Substitutions in an antibody Fv modelled against a MoaD/ThiS family protein

The only tryptophan of the target, a MoaD/ThiS family protein from Halobacteriales, lies in a loop at the binding site. Nearby are a loop rich in lysine and arginine and a helix bearing acidic side chains. All structures and binding effects described here are computed predictions, not measurements.

Target: MRTEFVLRGTLADAVDAGAEAVSLERDVAGETVGAAVETLTDAYPALEPLVLDSKGRLRAHLALRRDGEDVRDGAWLATPLAAGERLELEPGTKGGC

Starting Fv: VH: QVQLQQPGAELVKPGASVKLSCKASGYTSDNVTYHWVKQRPGRGLEWIGRIEVYSGRAKYNEKFKSKATLTVDKPSSTAYMQLSSLTSEDSAVYYCARQDLYPGNEDIYWGQGTTVTVSS VL: QAVVTQESALTTSPGETVTLTCRSSTGAIGDDNEANWVQEKPDHLFTGLIGGNTNRLPGVPARFSGSLIGNKAALTITGAQTEDEAIYFCALFSKGTIVFGGGTKLTVL

The two are predicted to dock like this:
């Protein structure tokens, strides 16, 4: 399914040096946020340590939103993903806002 | 609180295939990975591969890519490993291990292992 | 491919402190390649002890601790007991995969 990725901050810089935001489209072979993240990190290996830990867990302070909804409030990597949805990835801050 | 049940033993003939099961009981989630591990007498542990429940995607150790096939059945909370074209080198104890994928969770649970014996 | 190296055997006595080490051929063990420690007792009984380099798993006695020392991961048993006689494996996680060390046979006499 076609998925739009919006990368911000240090994640954007890892894809396009000096950028503060990057927008990408990729075809994701799967129906979950986890499958989308794997597609993204396969295409851009420098993102993997910024997004996933050594065990393949989503980093706790990463903000990841599916159409504006934070996946940390739901099913994490198992969160469903539909065609045309938008994933936003942003380095989180301790304590939030 | 999670327990993994594996059959104790499988006796199989050379050239055949076997499908090993690993059934989880207790609290379950789709945010988990099942690892499969081979242990031969007098040898250490070899990682065969892993499968993520939420995606059904597997990664394999290069040495086992043509030997092992990993699948998962979400409704039964059961992971499977099929070993094909069995030879005496495949005689071993095979463990499954269930790894939690929630952030900060270091829980990992081991099955008791299935002893596979390949005999003519 | 990483090679994970552990001492083949160590001997200690009840009440003593013993440290087992785990080294990766690819470099320092840290946040991107984390060590887990697993105990094997007779009849293929595997018990997880430490995850994420340092985190003691639920139900594991407080005498077990994990640490990073230089480039290595370490498992320390403070006040070893006779039931701690076992084989201890280092499992090095990286990018969702595992490489096991050869295991350390700990004898408690």
């Amino acid at each position: 399914m076609r998925t739009e990725f919006v990368l911000r901050g240090t994640l954007a810089d890892a894809v396009d040096a000096g950028a503060e935001a990057v927008s990408l489209e990729r075809d994701v072979a799967g129906e979950t946020v986890g499958a989308a993240v794997e597609t993204l990190t396969d295409a851009y290996p420098a993102l993997e340590p910024l997004v996933l830990d050594s065990k393949g867990r989503l980093r706790a302070h990463l903000a990841l939103r599916r159409d504006g909804e934070d996946v940390r409030d739901g099913a994490w990597l198992a969160t469903p993903l539909a065609a045309g949805e938008r994933l936003e990835l942003e380095p989180g801050t301790k304590g939030g806002c | 609180q999670v327990q993994l049940q594996q059959p104790g033993a499988e006796l199989v003939k050379p050239g055949a295939s076997v499908k090993l099961s690993c059934k989880a009981s207790g609290y379950t989630s789709d945010n988990v990975t099942y690892h499969w591990v081979k242990q031969r007498p007098g040898r250490g542990l070899e990682w065969i591969g892993r499968i993520e429940v939420y995606s059904g995607r597997a990664k394999y150790n290069e040495k086992f890519k043509s030997k092992a096939t990993l699948t998962v059945d979400k409704p039964s909370s059961t992971a499977y490993m099929q070993l094909s074209s069995l030879t005496s080198e495949d005689s071993a104890v095979y463990y499954c291990a269930r790894q939690d994928l929630y952030p900060g969770n270091e829980d990992i649970y081991w099955g008791q292992g299935t002893t596979v014996t390949v005999s003519s | 491919q990483a090679v994970v190296t552990q001492e083949s055997a160590l001997t200690t006595s009840p009440g003593e402190t013993v440290t087992l080490t785990c080294r990766s051929s690819t470099g320092a063990i840290g946040d991107d390649n984390e060590a887990n420690w697993v105990q094997e007792k007779p009849d293929h009984l595997f018990t997880g002890l430490i995850g994420g380099n340092t985190n003691r798993l639920p139900g594991v006695p407080a005498r077990f601790s994990g640490s990073l020392i230089g480039n290595k991961a370490a498992l320390t048993i403070t006040g070893a007991q006779t039931e701690d006689e076992a084989i201890y494996f280092c499992a090095l996680f990286s990018k969702g995969t595992i490489v096991f060390g050869g295991g350390t046979k700990l004898t408690v006499l």

Numbering runs sequentially along each chain, not by an antibody scheme. Binder residues are marked heavy or light. The starting Fv is the first lead, and each mutant is built on the current lead and compared with it.

(1) The mutant with heavy Tyr54Phe, Leu101Ile and Glu106Leu shows about the same predicted affinity. In CDR-H2, heavy Phe54 still packs against target Leu77 and Ala78 but trades Gly34 for Thr32. In CDR-H3, heavy Ile101 moves from target Arg57 to Ala78, and heavy Leu106 gives up salt bridges to target Lys55 and Arg57. New hydrogen bonds from heavy Arg50 and Tyr102 may compensate. The lead is unchanged.

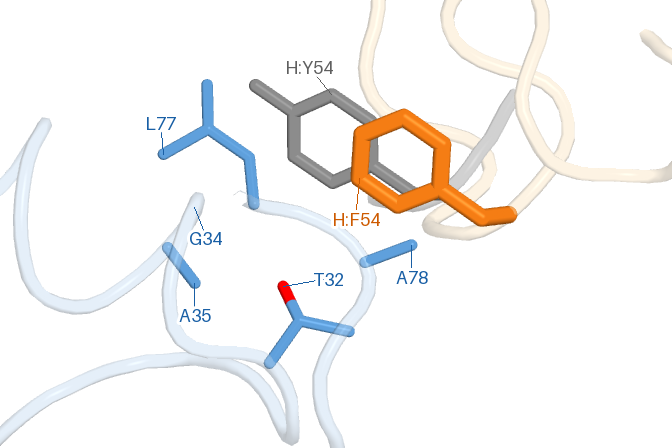
Heavy Tyr54Phe near target Thr32, Gly34, Leu77 and Ala78, with the old side chain gray, the new one orange and target residues blue. Only one of the repeated predictions is pictured each time, with dashes for its possible hydrogen bonds; the discussion ignores those that don't recur across predictions.

(2) Carrying heavy Ser29Thr, heavy Pro103Glu and light Ser94His, the modelled complex appears more stable. Heavy Glu103 keeps the proline's packing against target Ala60 and Trp76 and adds a salt bridge to target Arg72. This is the likeliest source of the gain, though it is not isolated: heavy 29 has no steady contact, and light 94 only grazes target Ser54. All three substitutions are carried forward.

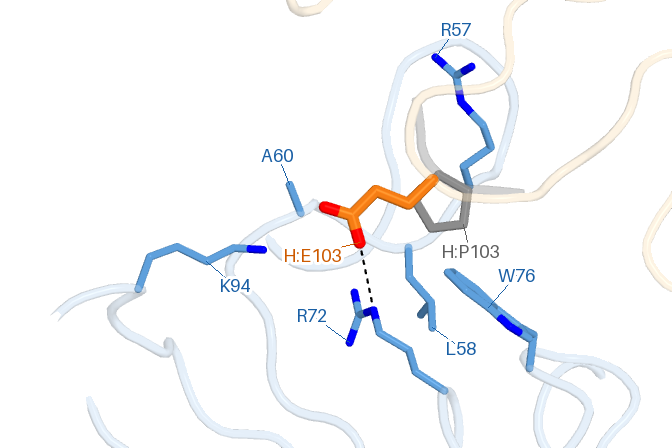
Heavy Pro103Glu with target Ala60, Arg72 and Trp76.

(3) On this prediction, heavy Asp100Arg with light Asp32Thr and Gly52Thr would make binding much weaker. Light Thr32 loses the salt bridge to target Arg59, and heavy Arg100 puts a positive charge near target Arg57. Removing two carboxylates beside a basic loop plausibly outweighs the new hydrogen bonds from light Thr52 to target Lys55 and Arg57.

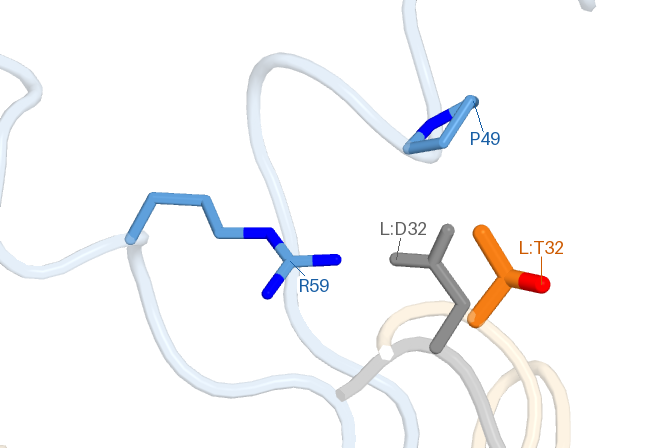
Light Asp32Thr with target Pro49 and Arg59.

(4) Heavy Asp30Phe with light Asp31Trp and Phe93Gln gives a large predicted regression. No reliable binding arrangement emerges, so the new contacts are unknown. Both aspartates are peripheral in the lead, whereas light Phe93 in CDR-L3 packs against target Ser54 and Lys55, making its replacement one suspect.

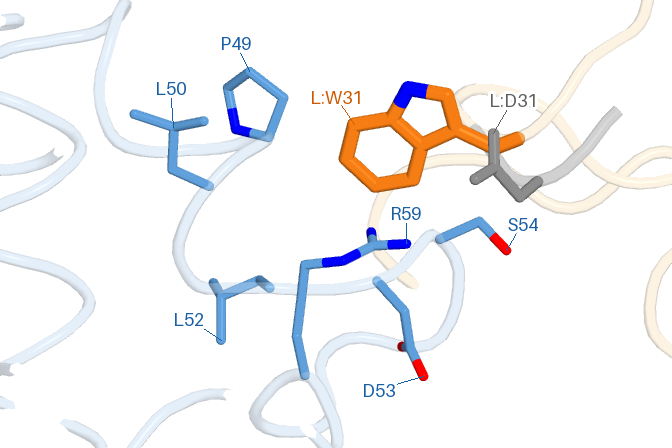
Light Asp31Trp near target Asp53, Ser54 and Arg59.

(5) Heavy Gly56Asp, heavy Glu106Asp and light His94Thr are predicted to leave binding about unchanged. The shorter heavy Asp106 still forms salt bridges with target Lys55 and Arg57, suggesting that either acid fits. Heavy 56 remains without steady contact, and light 94 remains marginal. None is carried forward.

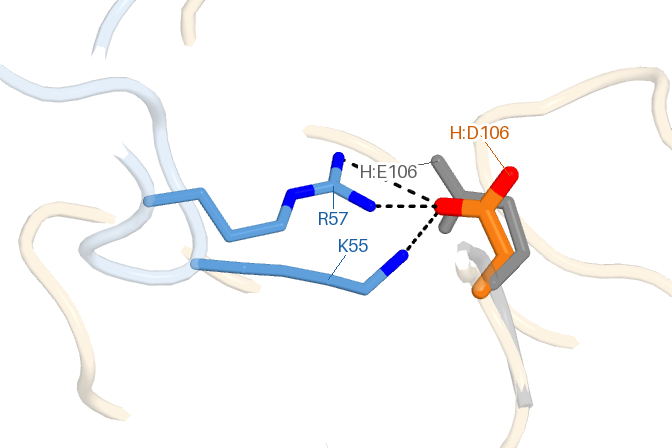
Heavy Glu106Asp with target Lys55 and Arg57.

(6) The heavy Glu106Trp mutant shows a large loss in predicted affinity. The indole packs against target Arg57, but both salt bridges at this position disappear, as does one between heavy Lys59 and target Glu48. Leucine also removes the charge in mutant 1, at no net cost alongside other substitutions, so tryptophan's bulk probably contributes.

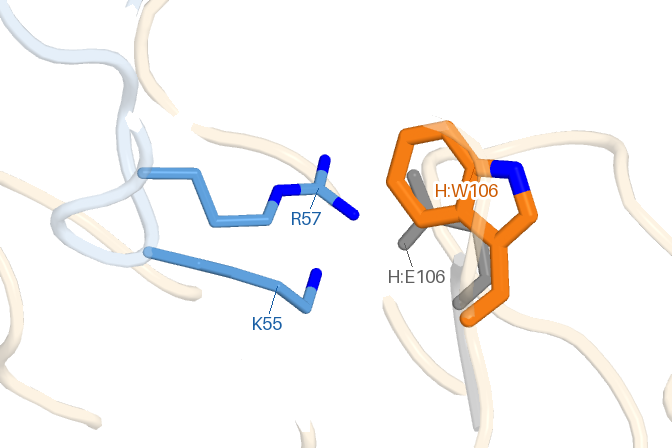
Heavy Glu106Trp with target Lys55 and Arg57.

(7) With light Phe93Leu, the modelled complex appears far less stable. This single substitution leaves no dependable model of the interface. Leucine is hydrophobic but shorter and branched, and it presumably cannot replace the flat ring lying against target Ser54 and Lys55.

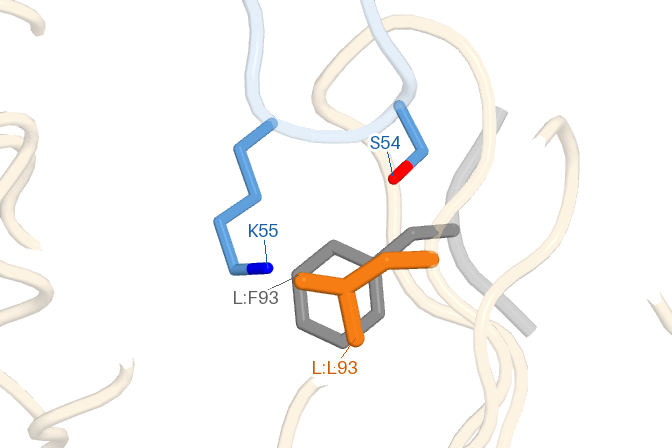
Light Phe93Leu with target Ser54 and Lys55.

(8) Light Phe93Met would, by prediction, make binding weaker. Methionine preserves the packing against target Ser54 and Lys55, but the backbone hydrogen bond from light Lys95 to target Ser54 is lost. A flexible chain seems to mimic the ring better than leucine does, while holding CDR-L3 less well than phenylalanine.

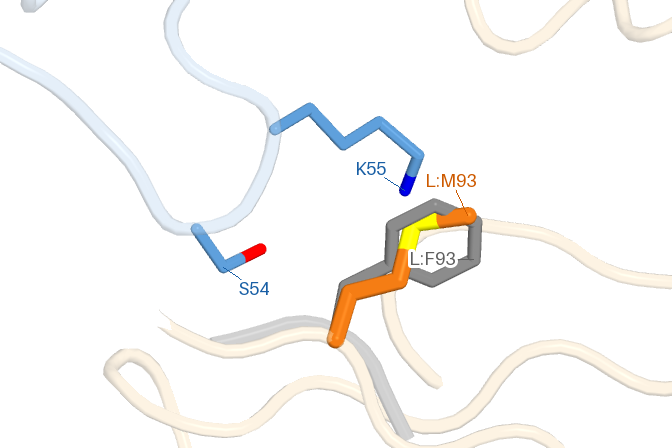
Light Phe93Met with target Ser54 and Lys55.

(9) Light Glu34Asn is a predicted step back from the current lead. This CDR-L1 residue keeps its hydrogen bond to target Ser54 but loses its packing there and its salt bridges to target Lys55 and Arg57. Those contacts appear to be worth more than relief from the like charge of target Asp53.

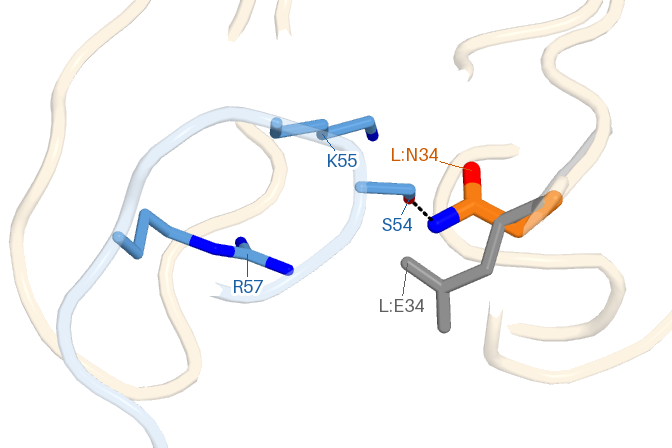
Light Glu34Asn with target Ser54, Lys55 and Arg57.

(10) Heavy Arg57Ile, heavy Glu103Leu and light His94Asn are predicted to yield a much poorer binder. In the lead, heavy Arg57 forms a salt bridge with target Glu38 and hydrogen bonds to target Thr39 and the backbone of Ala29 and Ala35. Isoleucine retains only packing against target Glu38. Heavy Leu103 still packs against target Ala60 and Trp76 but cannot pair with Arg72. Either loss of polar contacts could be responsible.

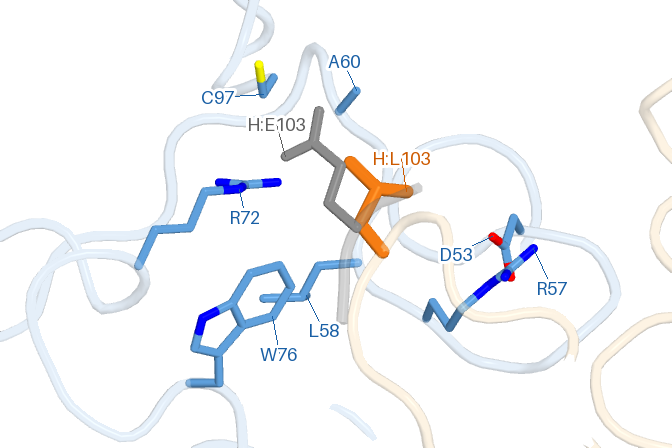
Heavy Glu103Leu with target Ala60, Arg72 and Trp76.

(11) Light His94Asn alone makes little difference to predicted affinity. Both side chains only brush target Ser54, although light Glu34 stops packing against that residue. This points to the heavy substitutions as the cause of the loss in mutant 10. Histidine stays in the lead.

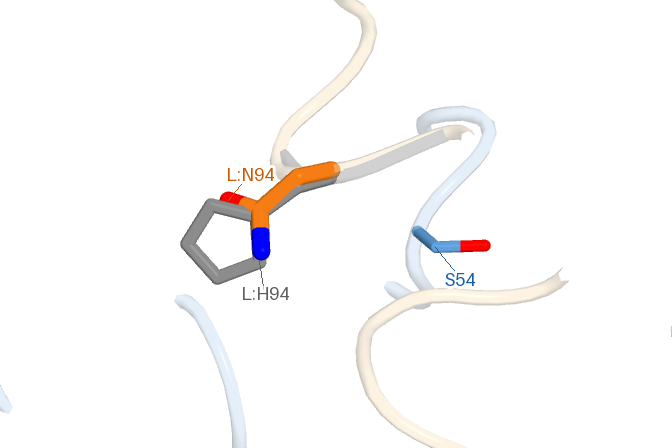
Light His94Asn beside target Ser54.

(12) Bearing heavy Asn31Glu with light Asp32Glu and Phe93Ile, the complex appears far less stable in the model. No convincing interface forms. Heavy Asn31 has only slight contact with the target's Trp76 loop in the lead, and light Glu32 conserves the charge that pairs with target Arg59. Given mutants 7 and 8, losing the light Phe93 ring may suffice to explain the result.

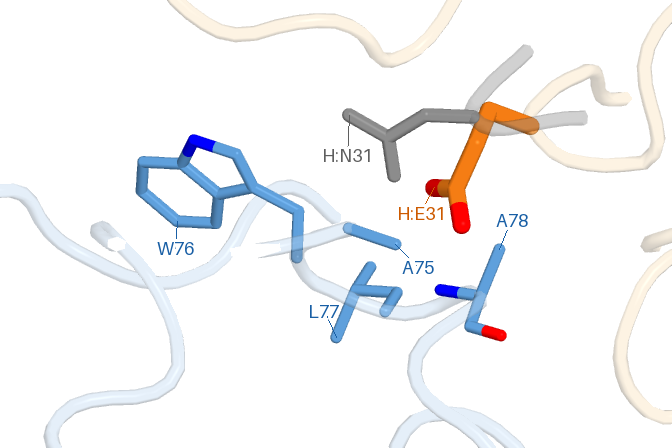
Heavy Asn31Glu near target Ala75, Trp76, Leu77 and Ala78.

(13) The prediction for heavy Asn31Arg with light Asp31His and His94Val is much weaker binding. Heavy Arg31 now packs against target Trp76, as do heavy Tyr54 and Leu101, while heavy Tyr102 loses its hold there and heavy Tyr54 leaves target Gly34. This rearrangement may be costly, as may removing an acid near target Arg59. Both light positions remain marginal contacts.

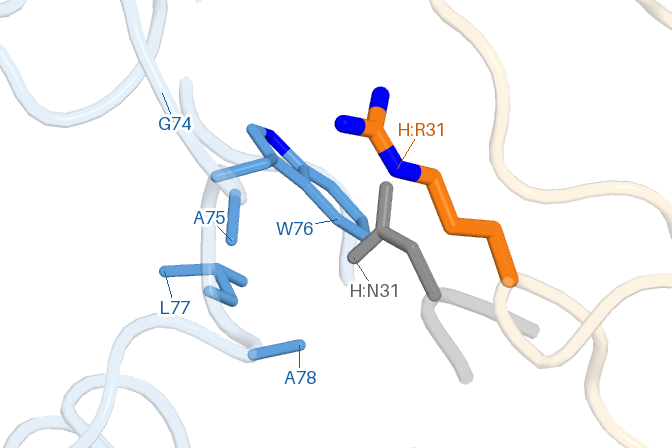
Heavy Asn31Arg near target Ala75, Trp76, Leu77 and Ala78.

(14) Heavy Lys59His is a predicted improvement on the current lead. This CDR-H2 position gives up a salt bridge to target Glu48 and only skims target Glu38, so its own contacts do not explain the gain. The benefit may be indirect: heavy Arg57 gains a salt bridge to target Asp42, heavy Asn31 packs against target Trp76, and light Glu34 is no longer close to target Asp53. The substitution is carried forward.

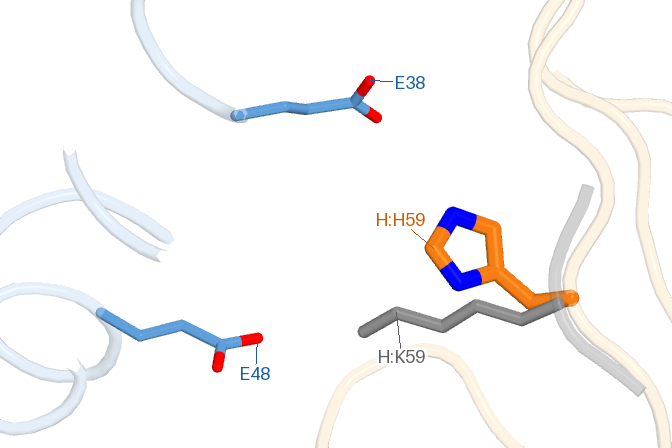
Heavy Lys59His with target Glu38 and Glu48.

(15) Heavy Glu52Arg, Asn105Asp and Glu106Asp are predicted to produce a better binder. At heavy 52, a like-charge encounter with target Glu38 becomes a salt bridge. Heavy Asp105 keeps its backbone hydrogen bond to target Arg57 and adds negative charge near the basic loop. Heavy Asp106 keeps both salt bridges and gains a backbone hydrogen bond to target Lys55. The charge reversal is an attractive explanation, but no mutant isolates it. All three join the lead.

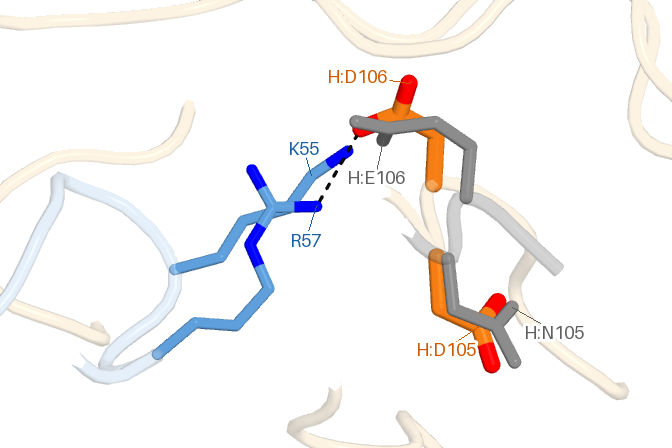
Heavy Glu106Asp and Asn105Asp with target Lys55 and Arg57.

(16) The mutant with heavy Asn31Ala, heavy Gln99Arg and light Gly96Asn shows a large drop in predicted affinity. Its placement on the target is too uncertain to assign contacts. In the lead, heavy Gln99 packs against target Lys55 and hydrogen-bonds to its backbone, so arginine could bring repulsion and crowding. Light Gly96 bonds backbone to backbone with target Ser54, which a side chain might disturb. Heavy 31 is peripheral.

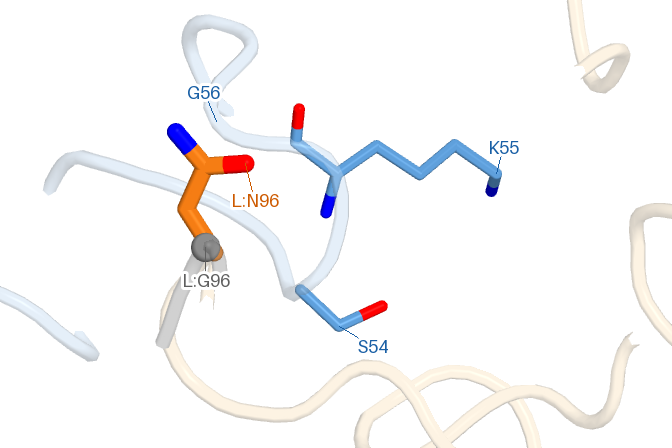
Light Gly96Asn with target Ser54, Lys55 and Gly56.

(17) Carrying heavy Asp30Ile, Leu101Glu and Gly104His, the modelled complex appears less stable. Heavy Ile30 gains packing against target Ala78, but heavy Glu101 loses the leucine's packing against target Arg57 without forming a salt bridge. Heavy His104 makes no steady contact, and heavy Asp106 loses its backbone hydrogen bond to target Lys55. CDR-H3 may therefore sit less snugly.

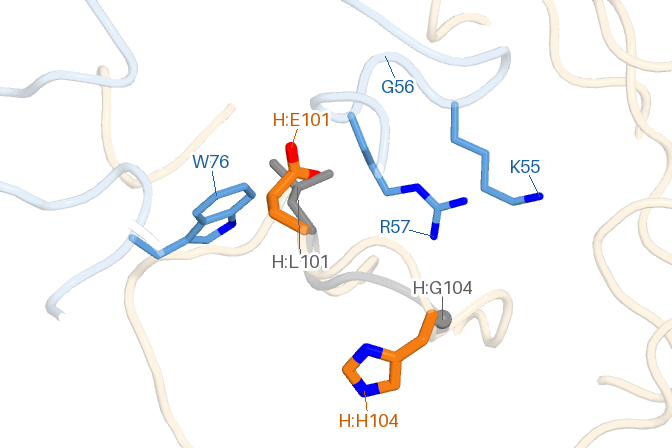
Heavy Leu101Glu and Gly104His with target Lys55, Gly56, Arg57 and Trp76.

Mutant 15 is the best design overall, with a confidently modelled interface and predicted binding far better than at the start. It carries heavy Ser29Thr, Glu52Arg, Lys59His, Pro103Glu, Asn105Asp and Glu106Asp, and light Ser94His.

Final Fv: VH: QVQLQQPGAELVKPGASVKLSCKASGYTTDNVTYHWVKQRPGRGLEWIGRIRVYSGRAHYNEKFKSKATLTVDKPSSTAYMQLSSLTSEDSAVYYCARQDLYEGDDDIYWGQGTTVTVSS VL: QAVVTQESALTTSPGETVTLTCRSSTGAIGDDNEANWVQEKPDHLFTGLIGGNTNRLPGVPARFSGSLIGNKAALTITGAQTEDEAIYFCALFHKGTIVFGGGTKLTVL

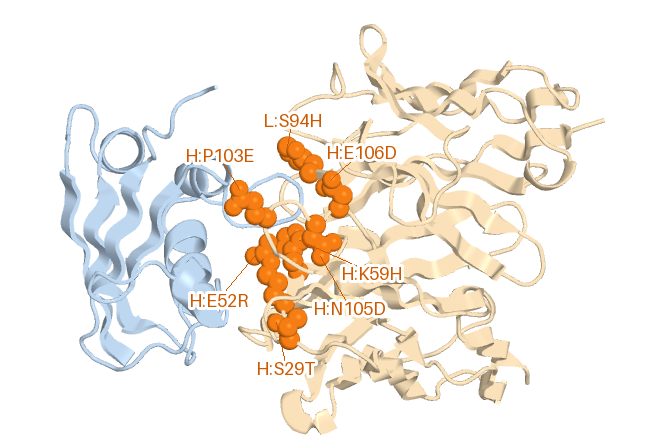
The final complex, with the target pale blue, the binder pale orange and side chains that differ from the start as orange spheres.

The predictions favor a binder that matches charge patch by patch. At target Ser54, Lys55 and Arg57, they favor phenylalanine at light 93 and acids at light 34 and heavy 106, with heavy Gln99, heavy Leu101 and light Gly96 retained for close packing and backbone hydrogen bonds. The helix around target Glu38 suits arginines at heavy 52 and 57. Around target Trp76, the favored design packs aromatic rings from heavy 54 and 102, and glutamate at heavy 103 reaches target Arg72. Heavy 59 does better as histidine than lysine, and light 94 tolerates several polar residues.

The same predictions argue against aliphatic replacements at light 93, tryptophan at heavy 106 and a neutral amide at light 34. Less certainly, because the substitutions come in groups, they disfavor added positive charge facing the target's basic loop and hydrophobic replacements for heavy Arg57 and Glu103.